An antibody Fv against a bacterial coiled-coil protein

The surface this antibody covers, on a bacterial coiled coil domain-containing protein, is formed by two helices and the short link between them. Leucines and small residues lie among charged and polar side chains, offering both nonpolar patches and hydrogen-bond partners. All structures and outcomes described here are model-based predictions, and none has been tested by experiment.

Target sequence: MGKKEDYVEKLATQLKLFGTRLDELKMRTENEAQEHKTRLLREISDLNAKRLDAQLNLHRLKETSGEVWETLVTGMDKAWGEMKDALHEVGEKFRQPR

Starting Fv: VH: QVQLQQSRAELARPGASVKMSCKASGYTSPIAYIQWVKQRPGQALEWIGYIIPGAGYTKNNQKFKDKATLTADKSSSTAYMQLSSLTSDDSAVYYCARHERGTAYWGQGTTLTVSS VL: DIVLTQSPAILSVTPGDSVSLSCRASQSVDEFLHWYQQRSHESPRLLITYAYSLVSGIPSRFSGNGSGTDFTLNINSVETEDFGMYFCQQVYGDTFTFGGGTKLEIK

Predicted complex (target, then binder):
Amino acid sequence: MGKKEDYVEKLATQLKLFGTRLDELKMRTENEAQEHKTRLLREISDLNAKRLDAQLNLHRLKETSGEVWETLVTGMDKAWGEMKDALHEVGEKFRQPR
Amino acid sequence: QVQLQQSRAELARPGASVKMSCKASGYTSPIAYIQWVKQRPGQALEWIGYIIPGAGYTKNNQKFKDKATLTADKSSSTAYMQLSSLTSDDSAVYYCARHERGTAYWGQGTTLTVSS
Amino acid sequence: DIVLTQSPAILSVTPGDSVSLSCRASQSVDEFLHWYQQRSHESPRLLITYAYSLVSGIPSRFSGNGSGTDFTLNINSVETEDFGMYFCQQVYGDTFTFGGGTKLEIK
């Protein structure tokens, strides 16, 4: 399997898992007081928008090569790192982990 | 914070060409894109295309493939749109918008008037 | 091209009313749909990204829902600054497209 296909497959899998984690966090908000639930749902919605941005960029990556591909990968790696950190931070805000 | 500054209003004759600019300030991601949008008075928004300035990657609305050319200068953080073979139908406000991080920033618009 | 049809074309309301604006796509765009507001003589402003994600700084009286072909923008308790044009945009296809717009005006 080529380098490009490996990267695309790995990131697609990670974005799917990211979406699953957001669904789990959304369910956990039902255990929170209403004001806190509202803030958490807003943060989860923001992360879902970033996930969908990443899916669009993954589609663009599939259609590029050479220097264009390498530039997009660099930007995508940074965005993904920021998304993972933000997801972790939101997870830390729950009163009772499950 | 990203802010977009567009070039000044243009007055042109039919058959001429004009080149508009859209300058971003602040940090921008290499994967962010700038879209260009046309709006004639009292009408809907019409998508022209986008460019990812960091990569030089473009997608154009087929309707505008012979009308609009999108370019960018990464060193100056400026995107450009050139409109060629102008007609009165090209008279409109043209916007640029940068999308990144789940939001969008719009320029103030550049008005083009094409008159004989 | 994916055609977006917005309805109604004009919506006349009194401040305090709650309203829903419709955007229908000619084929599925999944969740890849944005909502914009444009007040008179202003640039468009992004309200909702990806069908339902409220953009930072936009009042919570705005919300969006839908997926696939049918999308709704909701405005709870319309305020005077909300009058203007509203556009949807799909970013799913190779060519992005806008809807024709809904004008929200004072009754």
């Amino acid at each position: 399997m080529g380098k490009k296909e490996d990267y695309v497959e790995k990131l697609a899998t990670q974005l799917k898992l990211f979406g699953t984690r957001l669904d789990e966090l959304k369910m956990r908000t039902e255990n929170e007081a209403q004001e806190h639930k509202t803030r958490l749902l807003r943060e989860i919605s923001d992360l879902n928008a970033k996930r969908l941005d990443a899916q669009l960029n993954l589609h663009r990556l599939k259609e590029t090569s050479g220097e264009v591909w390498e530039t997009l990968v660099t930007g995508m790696d940074k965005a993904w790192g920021e998304m993972k950190d933000a997801l972790h931070e939101v997870g830390e805000k729950f009163r009772q982990p499950r | 914070q990203v802010q977009l500054q567009q070039s000044r209003a243009e007055l042109a004759r039919p058959g001429a060409s004009v080149k508009m600019s859209c300058k971003a300030s602040g940090y921008t991601s290499p994967i962010a894109y700038i879209q260009w949008v046309k709006q004639r008075p009292g009408q809907a928004l019409e998508w022209i295309g986008y460019i990812i300035p960091g990569a030089g990657y473009t997608k154009n609305n087929q309707k505008f493939k012979d009308k609009a050319t999108l370019t960018a200068d990464k060193s100056s953080s400026t995107a450009y749109m050139q409109l060629s073979s102008l007609t009165s139908d090209d008279s409109a406000v043209y916007y640029c918008a940068r999308h990144e991080r789940g939001t969008a920033y719009w320029g103030q618009g550049t008005t083009l008037t094409v008159s004989s | 091209d994916i055609v977006l049809t917005q309805s109604p074309a004009i919506l006349s309301v009194t401040p305090g009313d709650s309203v829903s604006l419709s955007c229908r796509a000619s084929q599925s765009v999944d969740e890849f749909l944005h909502w914009y507001q444009q007040r008179s003589h202003e640039s468009p402003r992004l309200l909702i990204t990806y069908a339902y994600s409220l953009v930072s700084g936009i009042p919570s009286r705005f919300s969006g829902n839908g997926s696939g072909t049918d999308f709704t923008l909701n405005i709870n308790s319309v305020e005077t600054e909300d009058f203007g044009m509203y556009f949807c945009q799909q970013v799913y296809g190779d060519t992005f497209t806008f809807g024709g717009g809904t004008k929200l005006e004072i009754k």

Residues are numbered sequentially along each chain, not by an antibody numbering scheme. Binder residues are marked heavy-chain or light-chain, and unmarked residues in contacts belong to the target. Each round makes one swap in the parent sequence, the best design so far, and is judged against it.

Round 1. Light-chain Ser56Ile, in CDR-L2, is predicted to be neutral. The serine only grazes the target's Arg42, and the isoleucine only grazes Asp46. The position appears too peripheral for a larger nonpolar side chain to bury useful surface, and the parent sequence stays as it is.

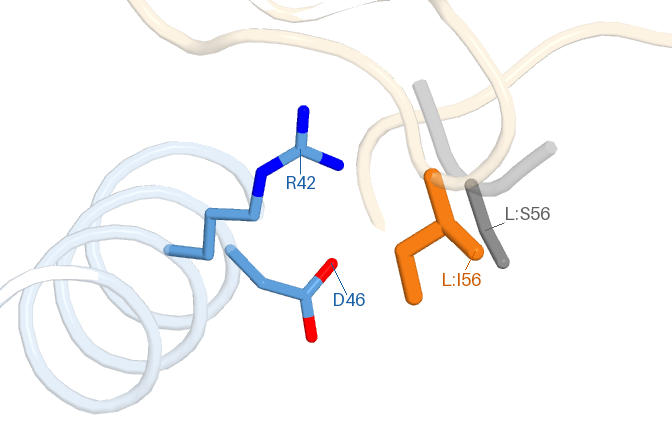
Light-chain Ser56Ile near Arg42 and Asp46, with the old side chain gray, the new one orange and the target's residues blue. Only one of the repeated predictions is pictured each time, with dashes for its possible hydrogen bonds; some don't hold up in repeat predictions, and the text doesn't count them.

Round 2. Light-chain Ser53Thr, also in CDR-L2, comes out ahead in the prediction. Serine hydrogen-bonds to both the side chain and the backbone of Ser45. Threonine keeps both bonds and adds packing against Ser45 and Ala49, probably because its extra methyl group fills a small gap while the hydroxyl stays in place. Nearby, light-chain Glu31 gains a hydrogen bond to Asn48, and the backbone of light-chain Leu54 gains one to Arg42. The swap enters the parent sequence.

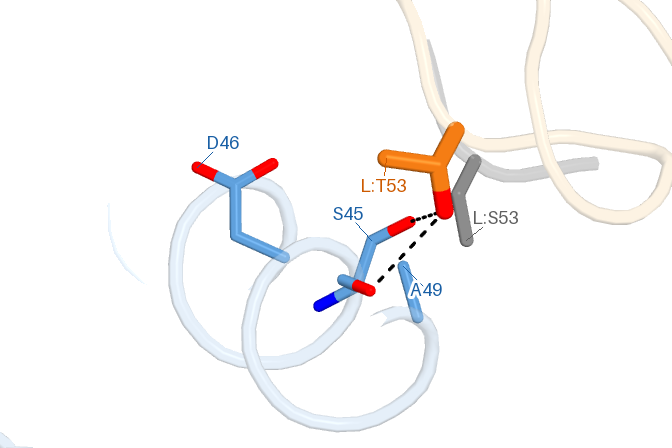
Light-chain Ser53Thr with the target's Ser45, Asp46 and Ala49.

Round 3. With light-chain Tyr50Ile, predicted binding is reduced. This CDR-L2 tyrosine lies against Ala49, Leu52, Asp53 and Leu56 and hydrogen-bonds to Asp53. Isoleucine still meets the two leucines, along with Gln55, but cannot make the hydrogen bond. The binder shifts on the target, forming some new contacts while losing others, including the bond from heavy-chain Tyr50 to Arg60. Nonpolar character alone seems insufficient here, so the tyrosine stays.

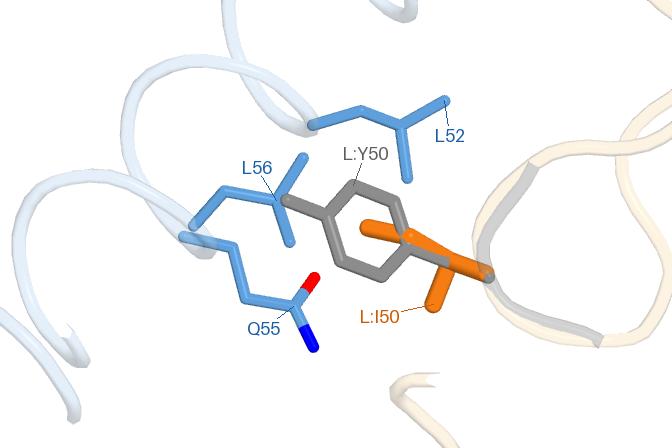
Light-chain Tyr50Ile with Leu52, Gln55 and Leu56, the old binder laid onto the new pose.

Round 4. Heavy-chain Tyr27Trp, in CDR-H1, leaves predicted binding unchanged. Tyrosine hydrogen-bonds to Lys78, whereas tryptophan makes no lasting contact with the target. The lost bond evidently counts for little, as is common where water can readily replace a partner. The swap is not adopted.

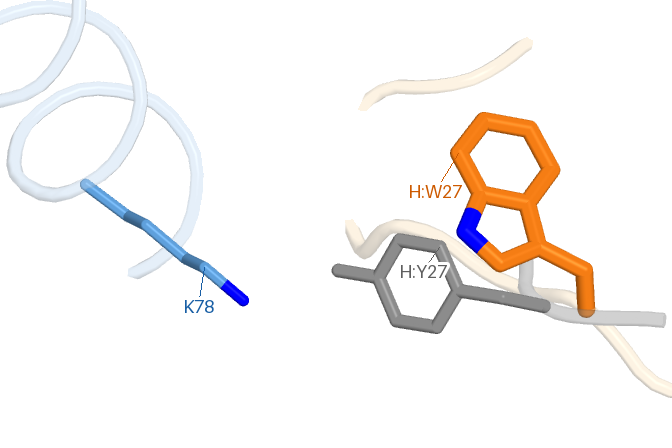
Heavy-chain Tyr27Trp beside the target's Lys78.

Round 5. The prediction puts heavy-chain Ile52Trp, in CDR-H2, about level with the parent sequence. Isoleucine rests on Arg60 and Leu72, and the larger indole reaches Leu61 as well. Heavy-chain Ala55 gains contact with Val68, and the backbone of light-chain Val91 bonds to Arg60. However, heavy-chain Tyr50 and Tyr57 both lose their hold on that arginine. Gains and losses plausibly cancel, and isoleucine is retained.

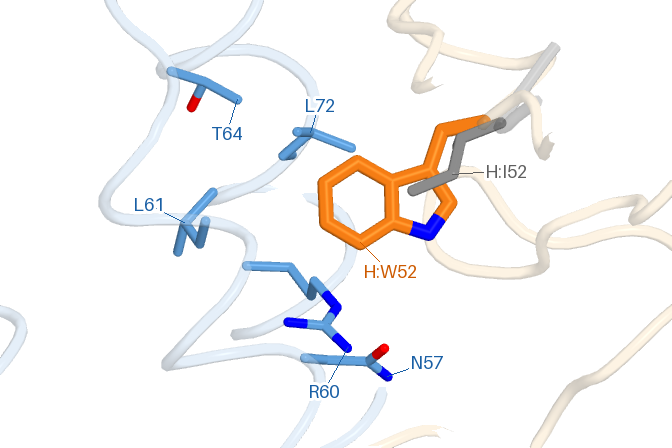
Heavy-chain Ile52Trp among Asn57, Arg60, Leu61, Thr64 and Leu72.

Round 6. Heavy-chain Tyr27Lys is neutral in the prediction. The hydrogen bond to Lys78 disappears, the new lysine finds no steady partner, and heavy-chain Ile52 slips off Arg60. Since both a large aromatic and a flexible cation are tolerated, position 27 probably contributes little to the interface. The parent sequence keeps its tyrosine.

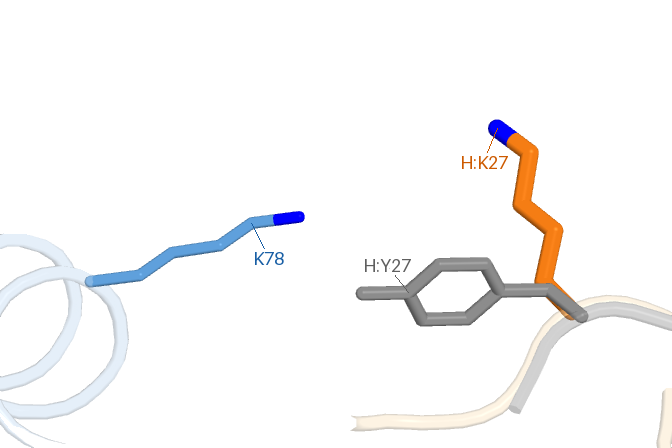
Heavy-chain Tyr27Lys beside the target's Lys78.

Round 7. Light-chain Thr53Arg falls far behind in the prediction. Both hydrogen bonds to Ser45 are lost, together with the packing on Ser45 and Ala49. The arginine instead lies against Asn48 and brings its positive charge close to Arg51. A site suited to a short hydroxyl side chain now holds a long cation, and poor fit and repulsion may both contribute. Threonine remains.

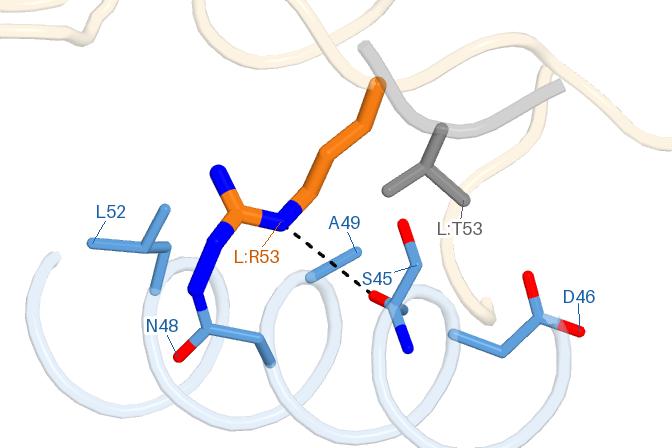
Light-chain Thr53Arg with Ser45, Asp46, Asn48, Ala49 and Leu52.

Round 8. Light-chain Tyr50Trp is predicted to be strongly deleterious and is discarded. The variant cannot be placed on the target with confidence, so no new contacts can be assigned. One possibility is that the indole is too broad for the tyrosine's place against Ala49, Leu52 and Leu56, and it also lacks the hydroxyl that reaches Asp53.

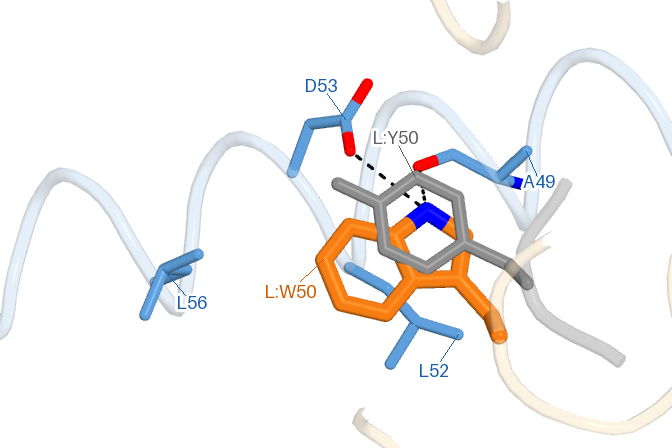
Light-chain Tyr50Trp with Ala49, Leu52, Asp53 and Leu56.

Round 9. Predicted binding drops with heavy-chain Ile31Ser, in CDR-H1. Isoleucine spans both helices, touching Asn57 on the first and Leu72, Gly75 and Met76 on the second. The small, polar serine holds none of these contacts. Leaving this largely nonpolar patch uncovered is the likely cost, and the isoleucine is kept.

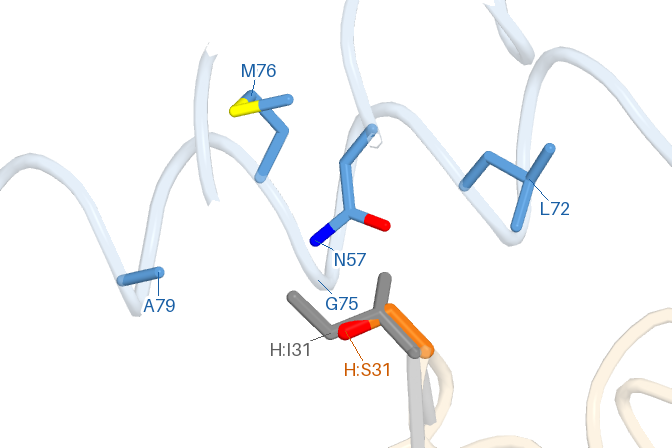
Heavy-chain Ile31Ser with Asn57, Leu72, Gly75, Met76 and Ala79.

Round 10. Heavy-chain Ala55Met, in CDR-H2, comes out far behind the parent sequence in the prediction. Alanine sits against Thr71 and Leu72. Methionine keeps Leu72 and trades Thr71 for Thr64, while heavy-chain Ile52 loses Leu72 and heavy-chain Tyr57 loses Arg60 and Thr64. The longer side chain seems to displace its own neighbors from the target, so it is not carried forward.

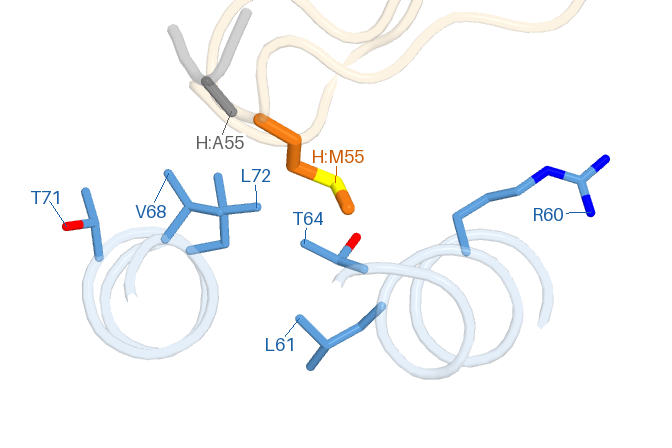
Heavy-chain Ala55Met with Arg60, Leu61, Thr64, Val68, Thr71 and Leu72.

Round 11. With heavy-chain Ala55Arg, predicted binding is greatly reduced, and alanine stays. No reliable binding arrangement emerges, so contacts cannot explain the result. Taken with the methionine, it suggests that the space against Thr71 and Leu72 is too tight for a long side chain, whether charged or nonpolar.

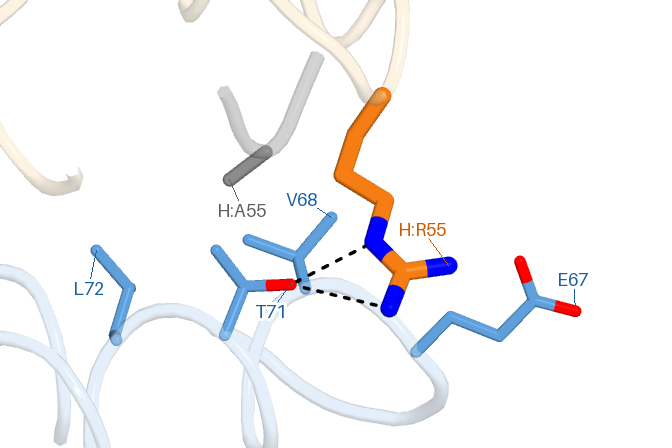
Heavy-chain Ala55Arg with Glu67, Val68, Thr71 and Leu72.

Round 12. Heavy-chain Gly102Ala, in CDR-H3, is predicted to be beneficial. In the parent sequence the glycine merely brushes Asp53, whereas alanine packs against Ala49, Lys50 and Asp53. The methyl group probably fills a shallow space on the helix, and may also restrain the loop. Heavy-chain Ala55 gains Val68, while heavy-chain Ile52 and Tyr57 lose Arg60 and light-chain Glu31 loses Asn48. Those same three losses occur in rounds 7 and 9, so they are a poor guide to outcome. Alanine joins the parent sequence.

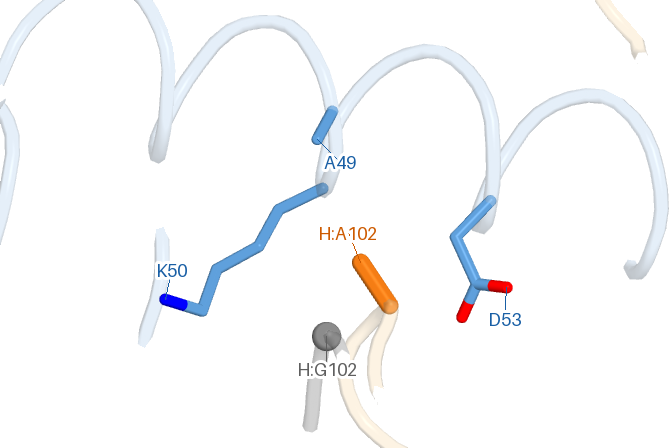
Heavy-chain Gly102Ala with Ala49, Lys50 and Asp53.

Round 13. Light-chain Tyr50Gln is strongly deleterious in the prediction. Glutamine touches Leu52 and Leu56 and hydrogen-bonds to the Leu52 backbone, but gives up Ala49 and Asp53. The binder moves, and despite some new contacts it loses the salt bridge from heavy-chain Arg101 to Glu82 and the bond from heavy-chain Tyr50 to Arg60. With isoleucine and tryptophan also behind, the site appears to need tyrosine's particular combination of ring size and hydroxyl reach. Tyrosine is retained.

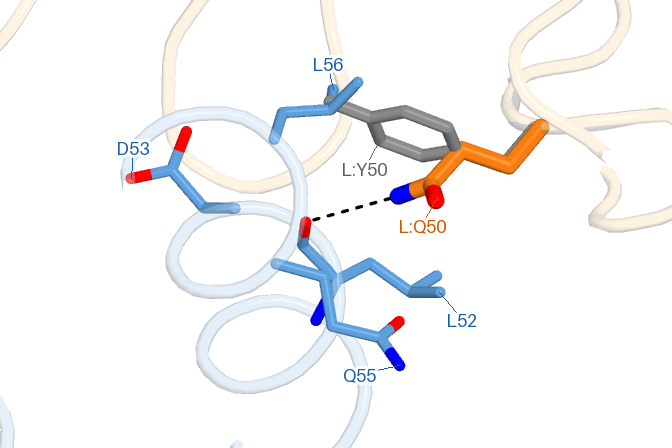
Light-chain Tyr50Gln with Leu52, Asp53, Gln55 and Leu56, the old binder laid onto the new pose.

Round 14. Predicted binding is improved by light-chain Phe96Tyr, in CDR-L3. Phenylalanine hardly reaches Arg60, but the added hydroxyl hydrogen-bonds to it. Heavy-chain Tyr57 regains its contact with the same arginine, while heavy-chain Ala55 lets go of Val68. The benefit likely comes from giving Arg60 another polar partner without replacing the ring. The variant becomes the parent sequence.

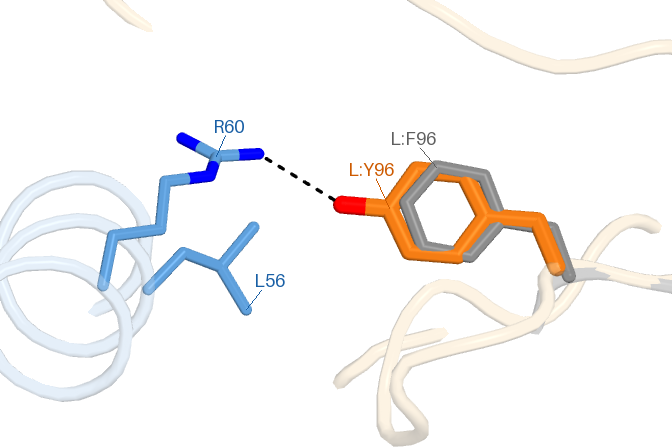
Light-chain Phe96Tyr with the target's Leu56 and Arg60.

Round 15. Heavy-chain Tyr57Met, in CDR-H2, makes no appreciable difference to predicted binding. Tyrosine covers Arg60, Thr64 and Val68. Methionine keeps the first two, and heavy-chain Ala55 picks up Val68, which suggests that a ring is not essential. Light-chain Phe32, Tyr50 and Val91 all lose contact with Leu56, and the contacts do not explain why this costs so little. The swap is left out.

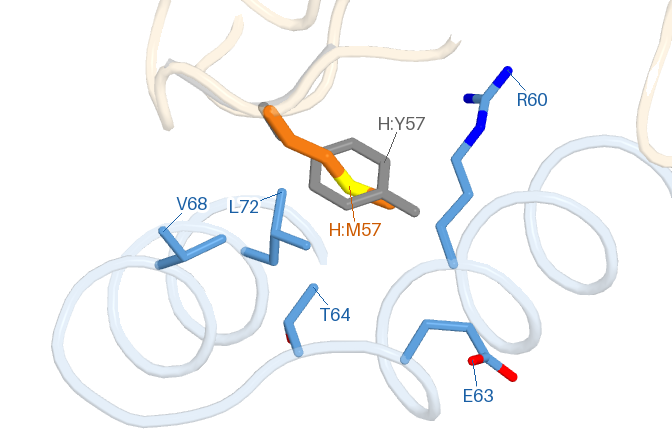
Heavy-chain Tyr57Met with Arg60, Glu63, Thr64, Val68 and Leu72.

The best design overall carries light-chain Ser53Thr + heavy-chain Gly102Ala + light-chain Phe96Tyr. It comes out far ahead of the starting Fv in the prediction, and its interface is modelled with confidence.

Final Fv: VH: QVQLQQSRAELARPGASVKMSCKASGYTSPIAYIQWVKQRPGQALEWIGYIIPGAGYTKNNQKFKDKATLTADKSSSTAYMQLSSLTSDDSAVYYCARHERATAYWGQGTTLTVSS VL: DIVLTQSPAILSVTPGDSVSLSCRASQSVDEFLHWYQQRSHESPRLLITYAYTLVSGIPSRFSGNGSGTDFTLNINSVETEDFGMYFCQQVYGDTYTFGGGTKLEIK

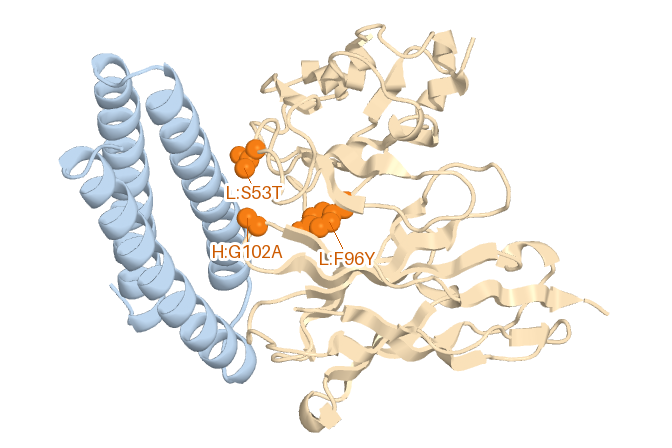
The whole final complex, with the target pale blue, the binder pale orange and the side chains that differ from the start shown as orange spheres.

On this target, the predictions favor a close fit refined by small additions, a methyl or a hydroxyl at a time. Along the first helix, they favor tyrosine at light-chain 50 to cover Ala49, Leu52 and Leu56 and bond to Asp53, threonine at light-chain 53 to engage Ser45, and alanine at heavy-chain 102 against Ala49, Lys50 and Asp53. Arg60 is best served, among the variants tried, by tyrosine at light-chain 96, which joins heavy-chain Tyr50 in hydrogen-bonding to it. Toward the second helix, the preference is for a nonpolar side chain such as isoleucine at heavy-chain 31 and a small one such as alanine at heavy-chain 55. Salt bridges from heavy-chain Lys59 to Glu63 and from heavy-chain Arg101 to Glu82 complete the modelled interface, though neither position was varied.

Heavy-chain 27, 52 and 57 and light-chain 56 tolerate the swaps tried but gain nothing from them. The predictions argue against replacing light-chain Tyr50, trading heavy-chain Ile31 for a small polar residue, lengthening heavy-chain Ala55, or placing a long, positively charged side chain at light-chain 53, near the target's Arg51.